# Minibinder design against SarZ

The target is the HTH-type transcriptional regulator SarZ from an Omnitrophica bacterium.

Target sequence: MGLGPQQFGDRLVELLPQLMQEISRYENNYVTSGKITCQQFLVLEHLSHRKEWKMNELIASIQTSFSSATAMIDRLVNHGLASRHRGKEDRRTVFVSITKKGHEILDEVYLQKKEGIVQLFQRLSAEERKTYLDIIEKLVNKLSSVKGGVS

Starting binder: MSLTWRFVRYLFKKNPDDKPLTDEEFKKAARDFMEKLAKKLGLSEKEVAFYVSLLQAWRYFGLPADAFSLRQ

Structure prediction before any mutation:
């Protein structure tokens, strides 16, 4: 029996919280893996989008209070995940960059997320995993055709 | 602004020392955040639970909740 899009959406809204409750018992699915907090991860990921940021531009981009943004940046610097340096032309200008250790922490977090996905989907059959991927690929193709044709 | 960034702004205020949160503390913070937002936007309890689950998915998988941006 075919599910209409509204019925599918209603069912998904009911099921996702139940799934997340079951997943929450599975400690190796955590974003932080105990190495950084969720707040630190989001700010660090944001920082990684540029080679460097002017400090005032970085603080503005975080879209929170100046004191909260400054405190978070200080914590990242103190943990060696970010660094500060002064501009060559104007030594009053402060720049912030993600460090090599910061990149390595992001890579570790992304690997942990992948392993969590693998552990979740290993409970399914090979056919079920293939069906899931086939559906995802179908949606990607349909969305790409729409955007490639007319916006 | 995305739901994820709205929630992180909320955490900056409620967890100013950036203390690591347990799963239960995270879920409680996400629920508290969504319940306050729900009063302003008229969200049902099912919608609150759904958005809390999206924030948990971001915590576990790093999937931003941007695709489900809140509207009126």
């Amino acid at each position: 029996m075919g599910l209409g899009p509204q019925q599918f959406g209603d069912r998904l809204v009911e099921l996702l919280p139940q799934l997340m409750q079951e997943i929450s018992r599975y400690e190796n699915n955590y974003v932080t893996s105990g190495k950084i907090t969720c707040q630190q991860f989001l700010v660090l990921e944001h920082l990684s989008h540029r080679k460097e940021w002017k400090m005032n531009e970085l603080i503005a981009s975080i879209q929170t209070s100046f004191s909260s943004a400054t405190a978070m940046i200080d914590r990242l610097v103190n943990h060696g995940l970010a660094s500060r340096h002064r501009g060559k032309e104007d030594r009053r200008t402060v720049f912030v960059s993600i460090t090599k250790k910061g990149h390595e922490i992001l890579d570790e977090v992304y690997l942990q997320k992948k392993e969590g996905i693998v552990q979740l989907f290993q409970r399914l059959s090979a056919e079920e995993r293939k069906t899931y991927l086939d559906i995802i690929e179908k949606l990607v193709n349909k969305l790409s055709s729409v955007k490639g044709g007319v916006s | 602004m995305s739901l994820t960034w709205r929630f992180v702004r909320y955490l900056f205020k409620k967890n100013p020392d950036d203390k690591p949160l347990t799963d239960e503390e995270f879920k409680k913070a996400a629920r508290d955040f969504m319940e306050k937002l729900a009063k302003k936007l008229g969200l049902s309890e099912k919608e609150v639970a759904f958005y809390v689950s999206l924030l948990q998915a971001w915590r576990y998988f790093g999937l931003p909740a941007d695709a489900f941006s809140l509207r009126q």

All structures here are computed, and each change in binding reflects how a structure prediction model rates that variant's interface, not a measurement.

## Binder helices 1 and 3

Trial 1 mutates the binder's arginine 9 to tyrosine, phenylalanine 50 to valine, tyrosine 60 to phenylalanine and phenylalanine 61 to lysine. The original residues touch, respectively, SarZ Gln63 and Thr64; Val13 and Leu16; a stretch from Met20 to Tyr30; and Ile23 and Ile117. The set is predicted to be deleterious, and the starting design stays. No reliable pose emerges, perhaps because hydrophobic packing suffers when position 50 shrinks and position 61 becomes charged.

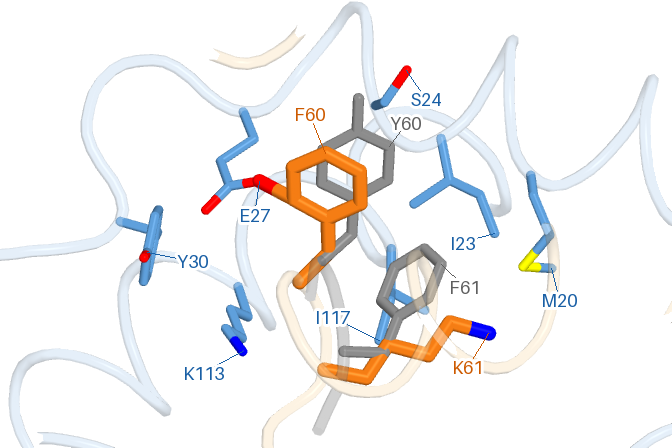
Phenylalanine 61 to lysine and tyrosine 60 to phenylalanine near SarZ Met20, Ile23 and Ile117, with old side chains gray, new ones orange and target residues blue. Dashes in these pictures mark polar contacts in a single prediction; a bond that most other predictions lack is treated as absent in the text.

Trial 2 changes phenylalanine 12 to methionine and glycine 62 to proline. Phe12 rests against SarZ Ile62, Thr64, Ser68 and Met72, while Gly62 grazes SarZ Lys113. The result is a much better predicted binder and becomes the best design so far. Met12 still packs against SarZ Ile62 and Thr64, and its backbone hydrogen-bonds to SarZ Gln39. Pro62 meets SarZ Tyr110, Lys113 and Ile117, probably adding nonpolar surface while stiffening its loop. Either mutation could be responsible.

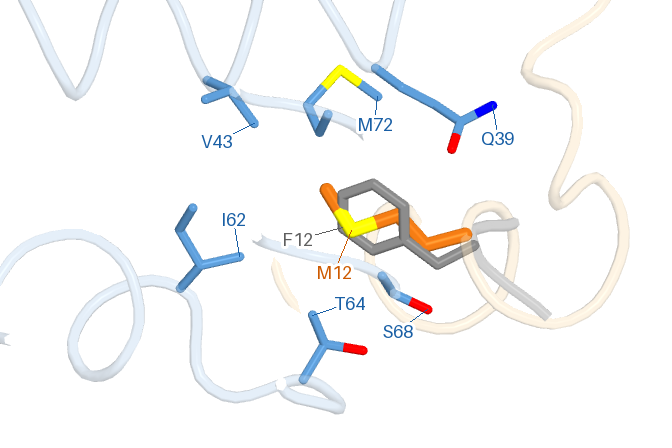
Phenylalanine 12 to methionine, with SarZ Gln39, Ile62, Thr64 and Met72.

Trial 3 takes threonine 4 to valine and alanine 57 to leucine. Thr4 brushes SarZ Leu42, and Ala57 lies against SarZ Met20. The pair is predicted to be neutral and is not kept. Val4 now packs against that leucine, and Leu57 retains the methionine contact. Both nonpolar replacements seem to fit without adding much.

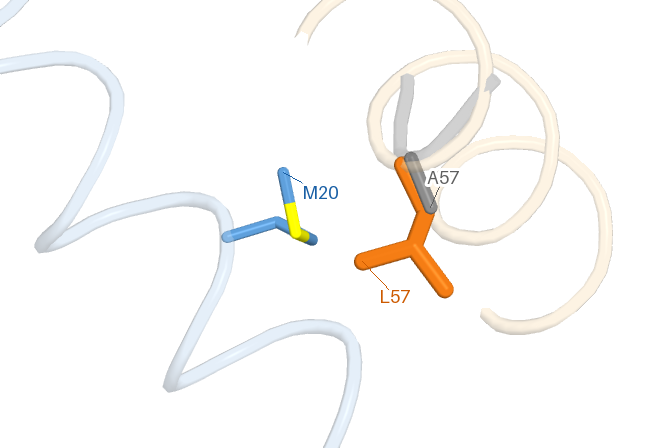
Alanine 57 to leucine beside SarZ Met20.

## The target surface around Gln39

Trial 4 returns methionine 12 to phenylalanine and changes aspartate 18 to glutamate. Met12 touches SarZ Gln39, Ile62 and Thr64; Asp18 hydrogen-bonds to SarZ Thr37, Gln39 and Gln40 and packs against the target's Met72 and Arg75. This variant is a poorer predicted binder and is dropped. Phe12 shifts toward SarZ Ser68 and Met72, and Glu18 loses the hydrogen bonds. Glutamate preserves the charge but may be too long for this site.

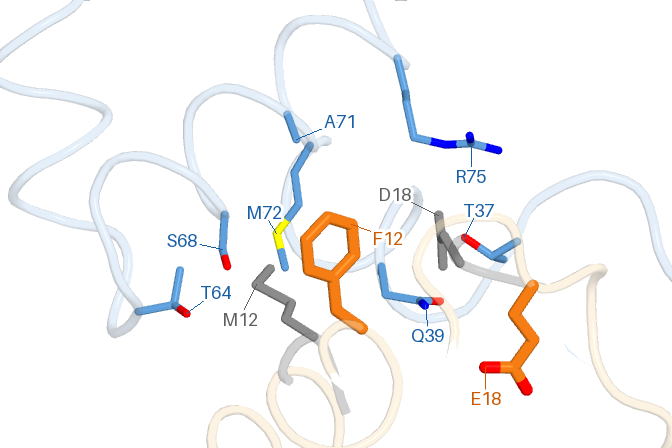
Methionine 12 to phenylalanine and aspartate 18 to glutamate, with SarZ Thr37, Gln39, Met72 and Arg75.

In trial 5, leucine 11 to lysine accompanies alanine 57 to tyrosine, replacing residues that touch SarZ Gln39 and Met20, respectively. The predicted effect is strongly deleterious, so both are discarded. With no dependable pose, the cause is uncertain, though an aromatic ring may be too bulky at position 57.

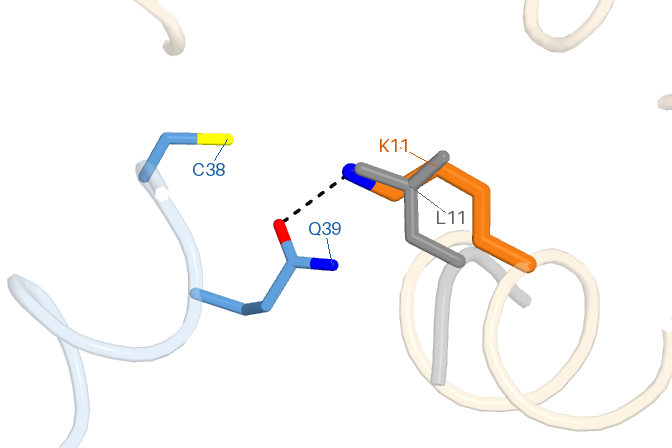
Leucine 11 to lysine near SarZ Cys38 and Gln39.

Trial 6 combines aspartate 18 to leucine, alanine 57 to phenylalanine, proline 62 to methionine and alanine 65 to serine. Asp18 bonds around SarZ Gln39, Ala57 meets SarZ Met20, Pro62 covers SarZ Tyr110, Lys113 and Ile117, and Ala65 skims SarZ Leu42 and Glu45. A far poorer predicted binder results, and nothing is kept. The model cannot place it confidently. One plausible cause is that a leucine side chain cannot make aspartate's hydrogen bonds.

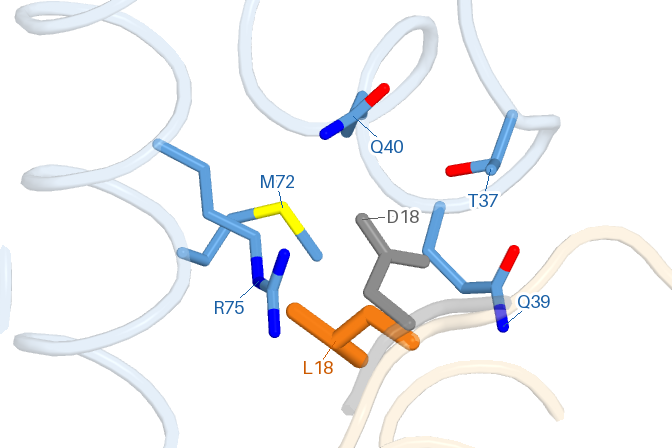
Aspartate 18 to leucine, with SarZ Thr37, Gln39 and Gln40.

## The target's Asn29 loop and neighboring helices

Trial 7 mutates valine 8 to isoleucine and tyrosine 60 to lysine. Val8 contacts SarZ Gln39 and Leu42, and Tyr60 lies along SarZ Met20, Ser24 and Glu27. The combination is predicted to be beneficial, making it the best design so far. The larger Ile8 also reaches SarZ Cys38. Lys60 hydrogen-bonds to the backbone of SarZ Ile23 and Tyr26, whose carbonyls may suit a flexible, positively charged side chain.

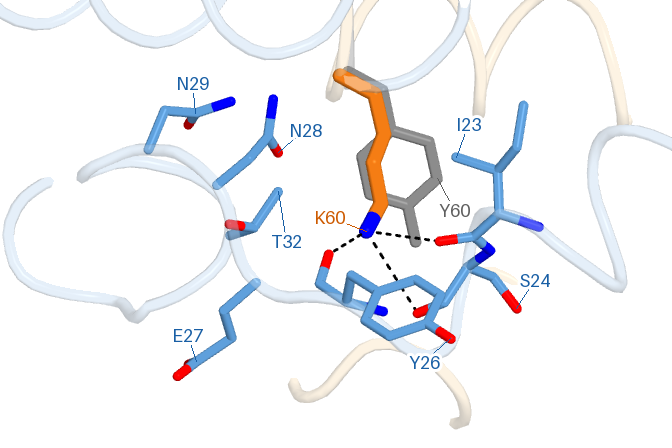
Tyrosine 60 to lysine, with SarZ Ile23, Tyr26, Glu27 and Asn28.

Trial 8 changes aspartate 18 to histidine and lysine 46 to asparagine. Asp18 bonds to SarZ Thr37, Gln39 and Gln40, while Lys46 forms a salt bridge with SarZ Glu14. These mutations are predicted to be highly deleterious and are rejected. His18 retains only packing against SarZ Met72 and Arg75, and Asn46 hardly reaches the target. Losing polar anchors at separate sites probably explains the drop.

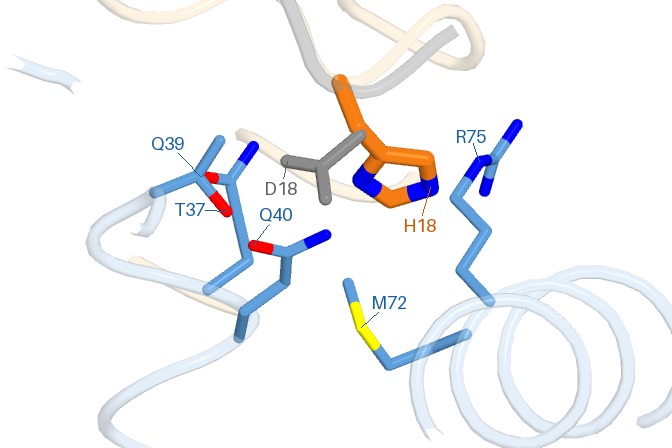
Aspartate 18 to histidine, with SarZ Thr37, Gln39, Met72 and Arg75.

Trial 9 applies threonine 4 to valine and alanine 57 to leucine to the updated design, where the old residues still face SarZ Leu42 and Met20. Predicted binding is about the same, and neither is retained. Val4 again packs more closely, but some hydrogen bonds elsewhere disappear, possibly offsetting it.

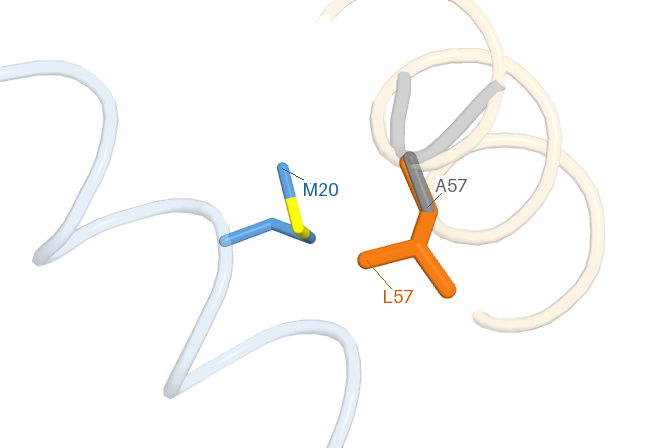
Alanine 57 to leucine, with SarZ Met20.

Trial 10 makes isoleucine 8 to glutamine, aspartate 23 to asparagine, alanine 49 to serine and lysine 60 to tyrosine mutations. Ile8 touches SarZ Cys38, Gln39 and Leu42; Asp23 grazes SarZ Ser24 and Thr32; Ala49 meets SarZ Pro17; and Lys60 bonds to the target backbone. The variant is a poorer predicted binder and is set aside. Ser49 keeps its contact, and Asn23 gains hydrogen bonds, including to SarZ Asn29. However, Gln8 no longer reaches SarZ Cys38 and Tyr60 loses the backbone bonds, which may outweigh that gain.

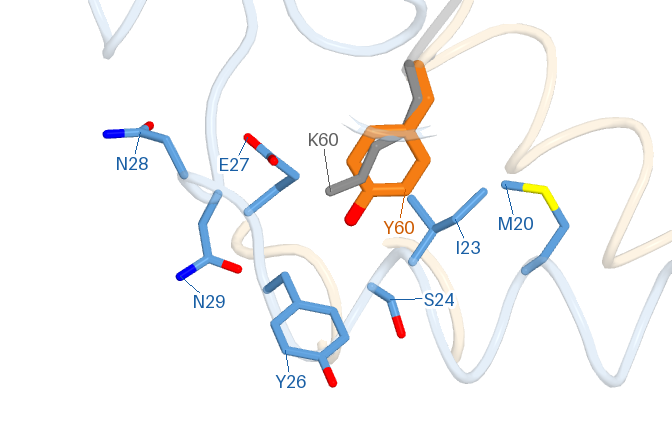
Lysine 60 to tyrosine, with SarZ Met20, Ile23, Ser24 and Glu27.

Trial 11 pairs isoleucine 8 to valine with proline 20 to phenylalanine. Ile8 packs against SarZ Cys38, Gln39 and Leu42, and Pro20 against SarZ Gly34 and Thr37. The changes are predicted to be deleterious and are not adopted. Phe20 spreads onto SarZ Lys35 and Ile36, but Val8 falls short of the target's Cys38. That gap, or a looser loop without proline, could be the cost.

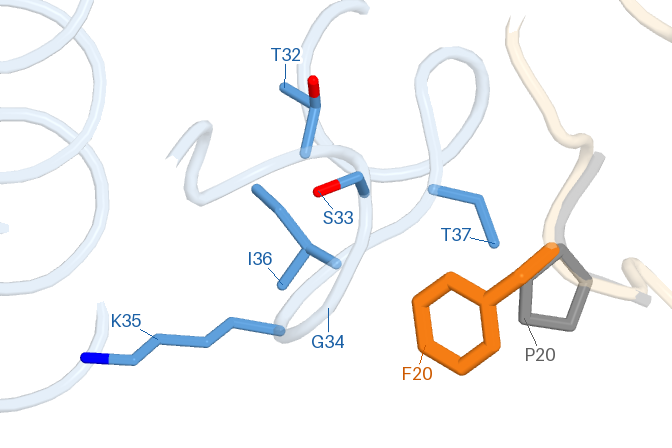
Proline 20 to phenylalanine beside SarZ Gly34, Lys35, Ile36 and Thr37.

Trial 12 introduces aspartate 23 to glycine, aspartate 32 to glutamate, alanine 57 to leucine and arginine 59 to glutamate. Asp23 brushes SarZ Ser24 and Thr32, Asp32 has no consistent contact, Ala57 meets SarZ Met20, and Arg59 touches SarZ Asn29 and Thr32. This is a better predicted binder and takes over as the best design so far. The binder's Gly23 and Leu21 form backbone-to-backbone hydrogen bonds with SarZ Asn29 and Val31, and Glu59 bonds to SarZ Thr32 and Lys113. Glu32 and Leu57 make little contact, so closer pairing with the target loop seems the likelier reason.

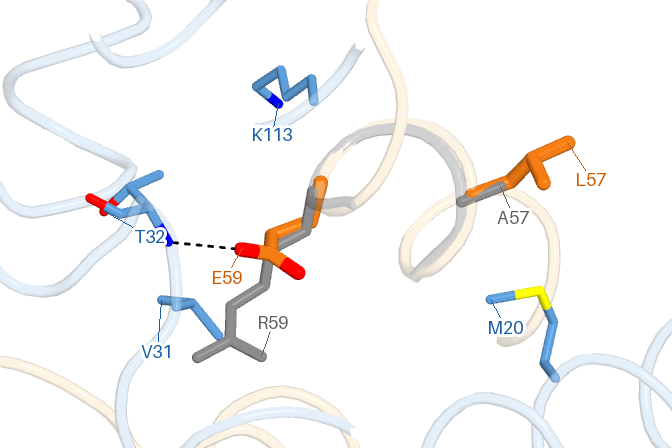
Arginine 59 to glutamate and alanine 57 to leucine, with SarZ Met20, Val31, Thr32 and Lys113.

## Binder helix 1 and the loops

Trial 13 mutates threonine 4 to valine and leucine 70 to isoleucine. Thr4 only skims SarZ Leu42, and Leu70 has no lasting target contact. The prediction is beneficial, and this becomes the best design so far. Val4 packs against the target leucine, while Ile70 stays off the interface. Val4 made the same contact in the neutral trials, so contacts alone do not explain the gain.

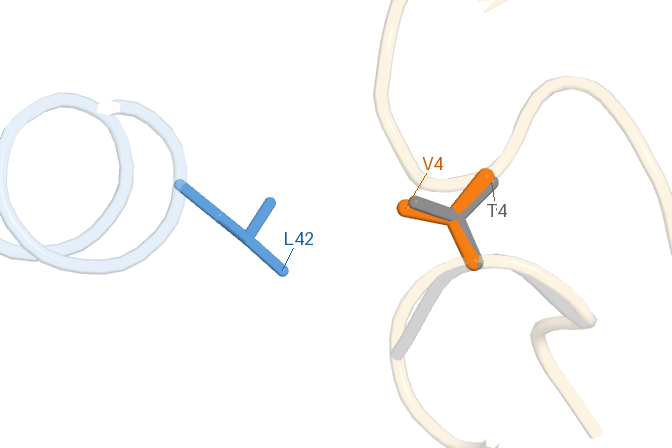
Threonine 4 to valine beside SarZ Leu42.

Trial 14 changes leucine 11 to tyrosine and leucine 57 to methionine. Leu11 packs against SarZ Gln39 and bonds to it through the backbone, while Leu57 touches SarZ Met20. The outcome is a poorer predicted binder, which is not kept. Met57 extends to SarZ Leu16, but the binder's Tyr11 and Asn15 lack the backbone bonds to SarZ Gln39. The ring may disturb the fit there.

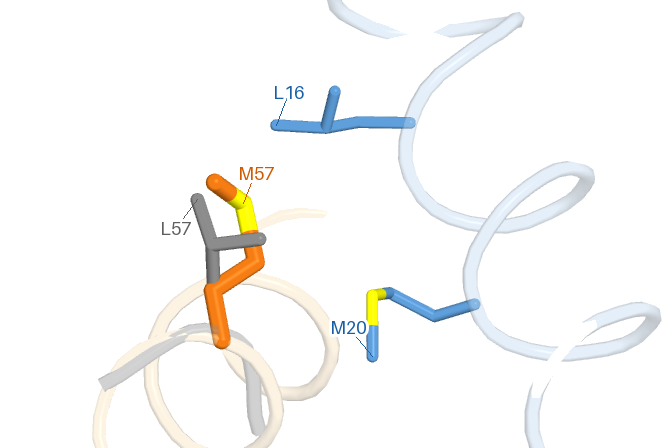
Leucine 57 to methionine, with SarZ Leu16 and Met20.

Trial 15 joins asparagine 15 to proline with aspartate 18 to glutamate. Asn15 bonds to SarZ Gln39 through its backbone, and Asp18 to SarZ Thr37, Gln39 and Gln40. Together they are predicted to be deleterious and are discarded. Pro15 has no stable contact, and Glu18 only grazes SarZ Thr37 and Arg75, again suggesting that charge cannot replace aspartate's geometry.

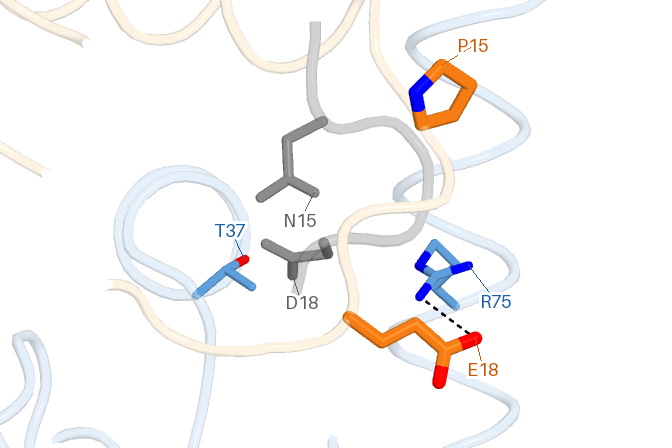
Aspartate 18 to glutamate and asparagine 15 to proline near SarZ Thr37 and Arg75, with the old binder overlaid on the new pose.

Trial 16 tests glycine 23 to glutamine and proline 62 to glycine. Gly23 pairs with the SarZ Asn29 backbone, and Pro62 packs against SarZ Lys113 and Ile117. The variant is a much poorer predicted binder and is rejected. Gln23 preserves the backbone bond, whereas Gly62 loses most of the packing and the binder's Trp58 loses its bond to SarZ Lys113. This points to the missing proline, although neither mutation is tested alone.

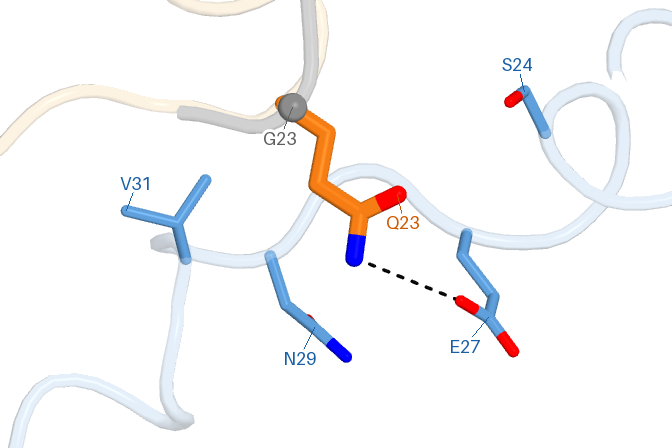
Glycine 23 to glutamine, with SarZ Ser24, Glu27, Asn29 and Val31.

## The interface as a whole

The best design overall comes from trial 13 and carries the mutations of trials 2, 7, 12 and 13. It is a far better predicted binder than the start, with a confidently modelled interface.

Final binder: MSLVWRFIRYLMKKNPDDKPLTGEEFKKAAREFMEKLAKKLGLSEKEVAFYVSLLQLWEKFPLPADAFSIRQ

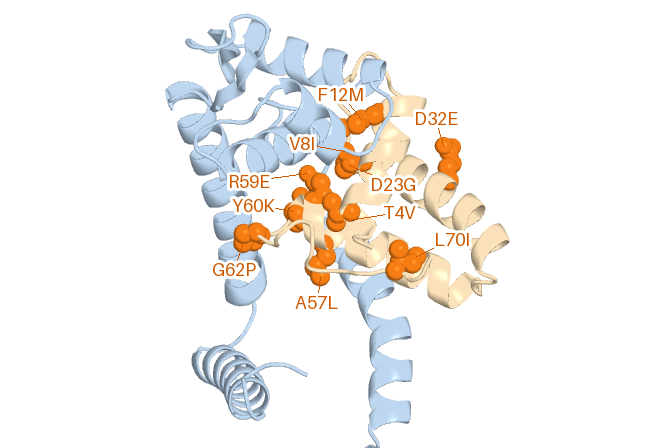
The final complex, with SarZ pale blue, the binder pale orange and side chains that differ from the start as orange spheres.

Because mutations come in groups, individual preferences remain inferences. The predictions favor nonpolar binder residues around SarZ Cys38, Gln39, Leu42 and Ile62: Val4, Trp5, Ile8, Leu11, Met12 and Trp58. They also favor hydrophobic cover from Phe50 and Leu57 over SarZ Leu16 and Met20, and from Phe61 and a rigid Pro62 at SarZ Ile117.

Among polar contacts, the predictions favor the short carboxylate of Asp18, bonded to SarZ Thr37, Gln39 and Gln40. The target's Glu27 to Thr32 loop appears to suit backbone pairing with the binder's Leu21 and Gly23, a hydrogen bond from Glu59, and a positive Lys60, which ends up salt-bridged to SarZ Glu27.

The predictions argue against replacing Asp18 or Pro62, putting aromatics at position 57, making position 8 smaller or polar, and placing lysine or tyrosine at position 11.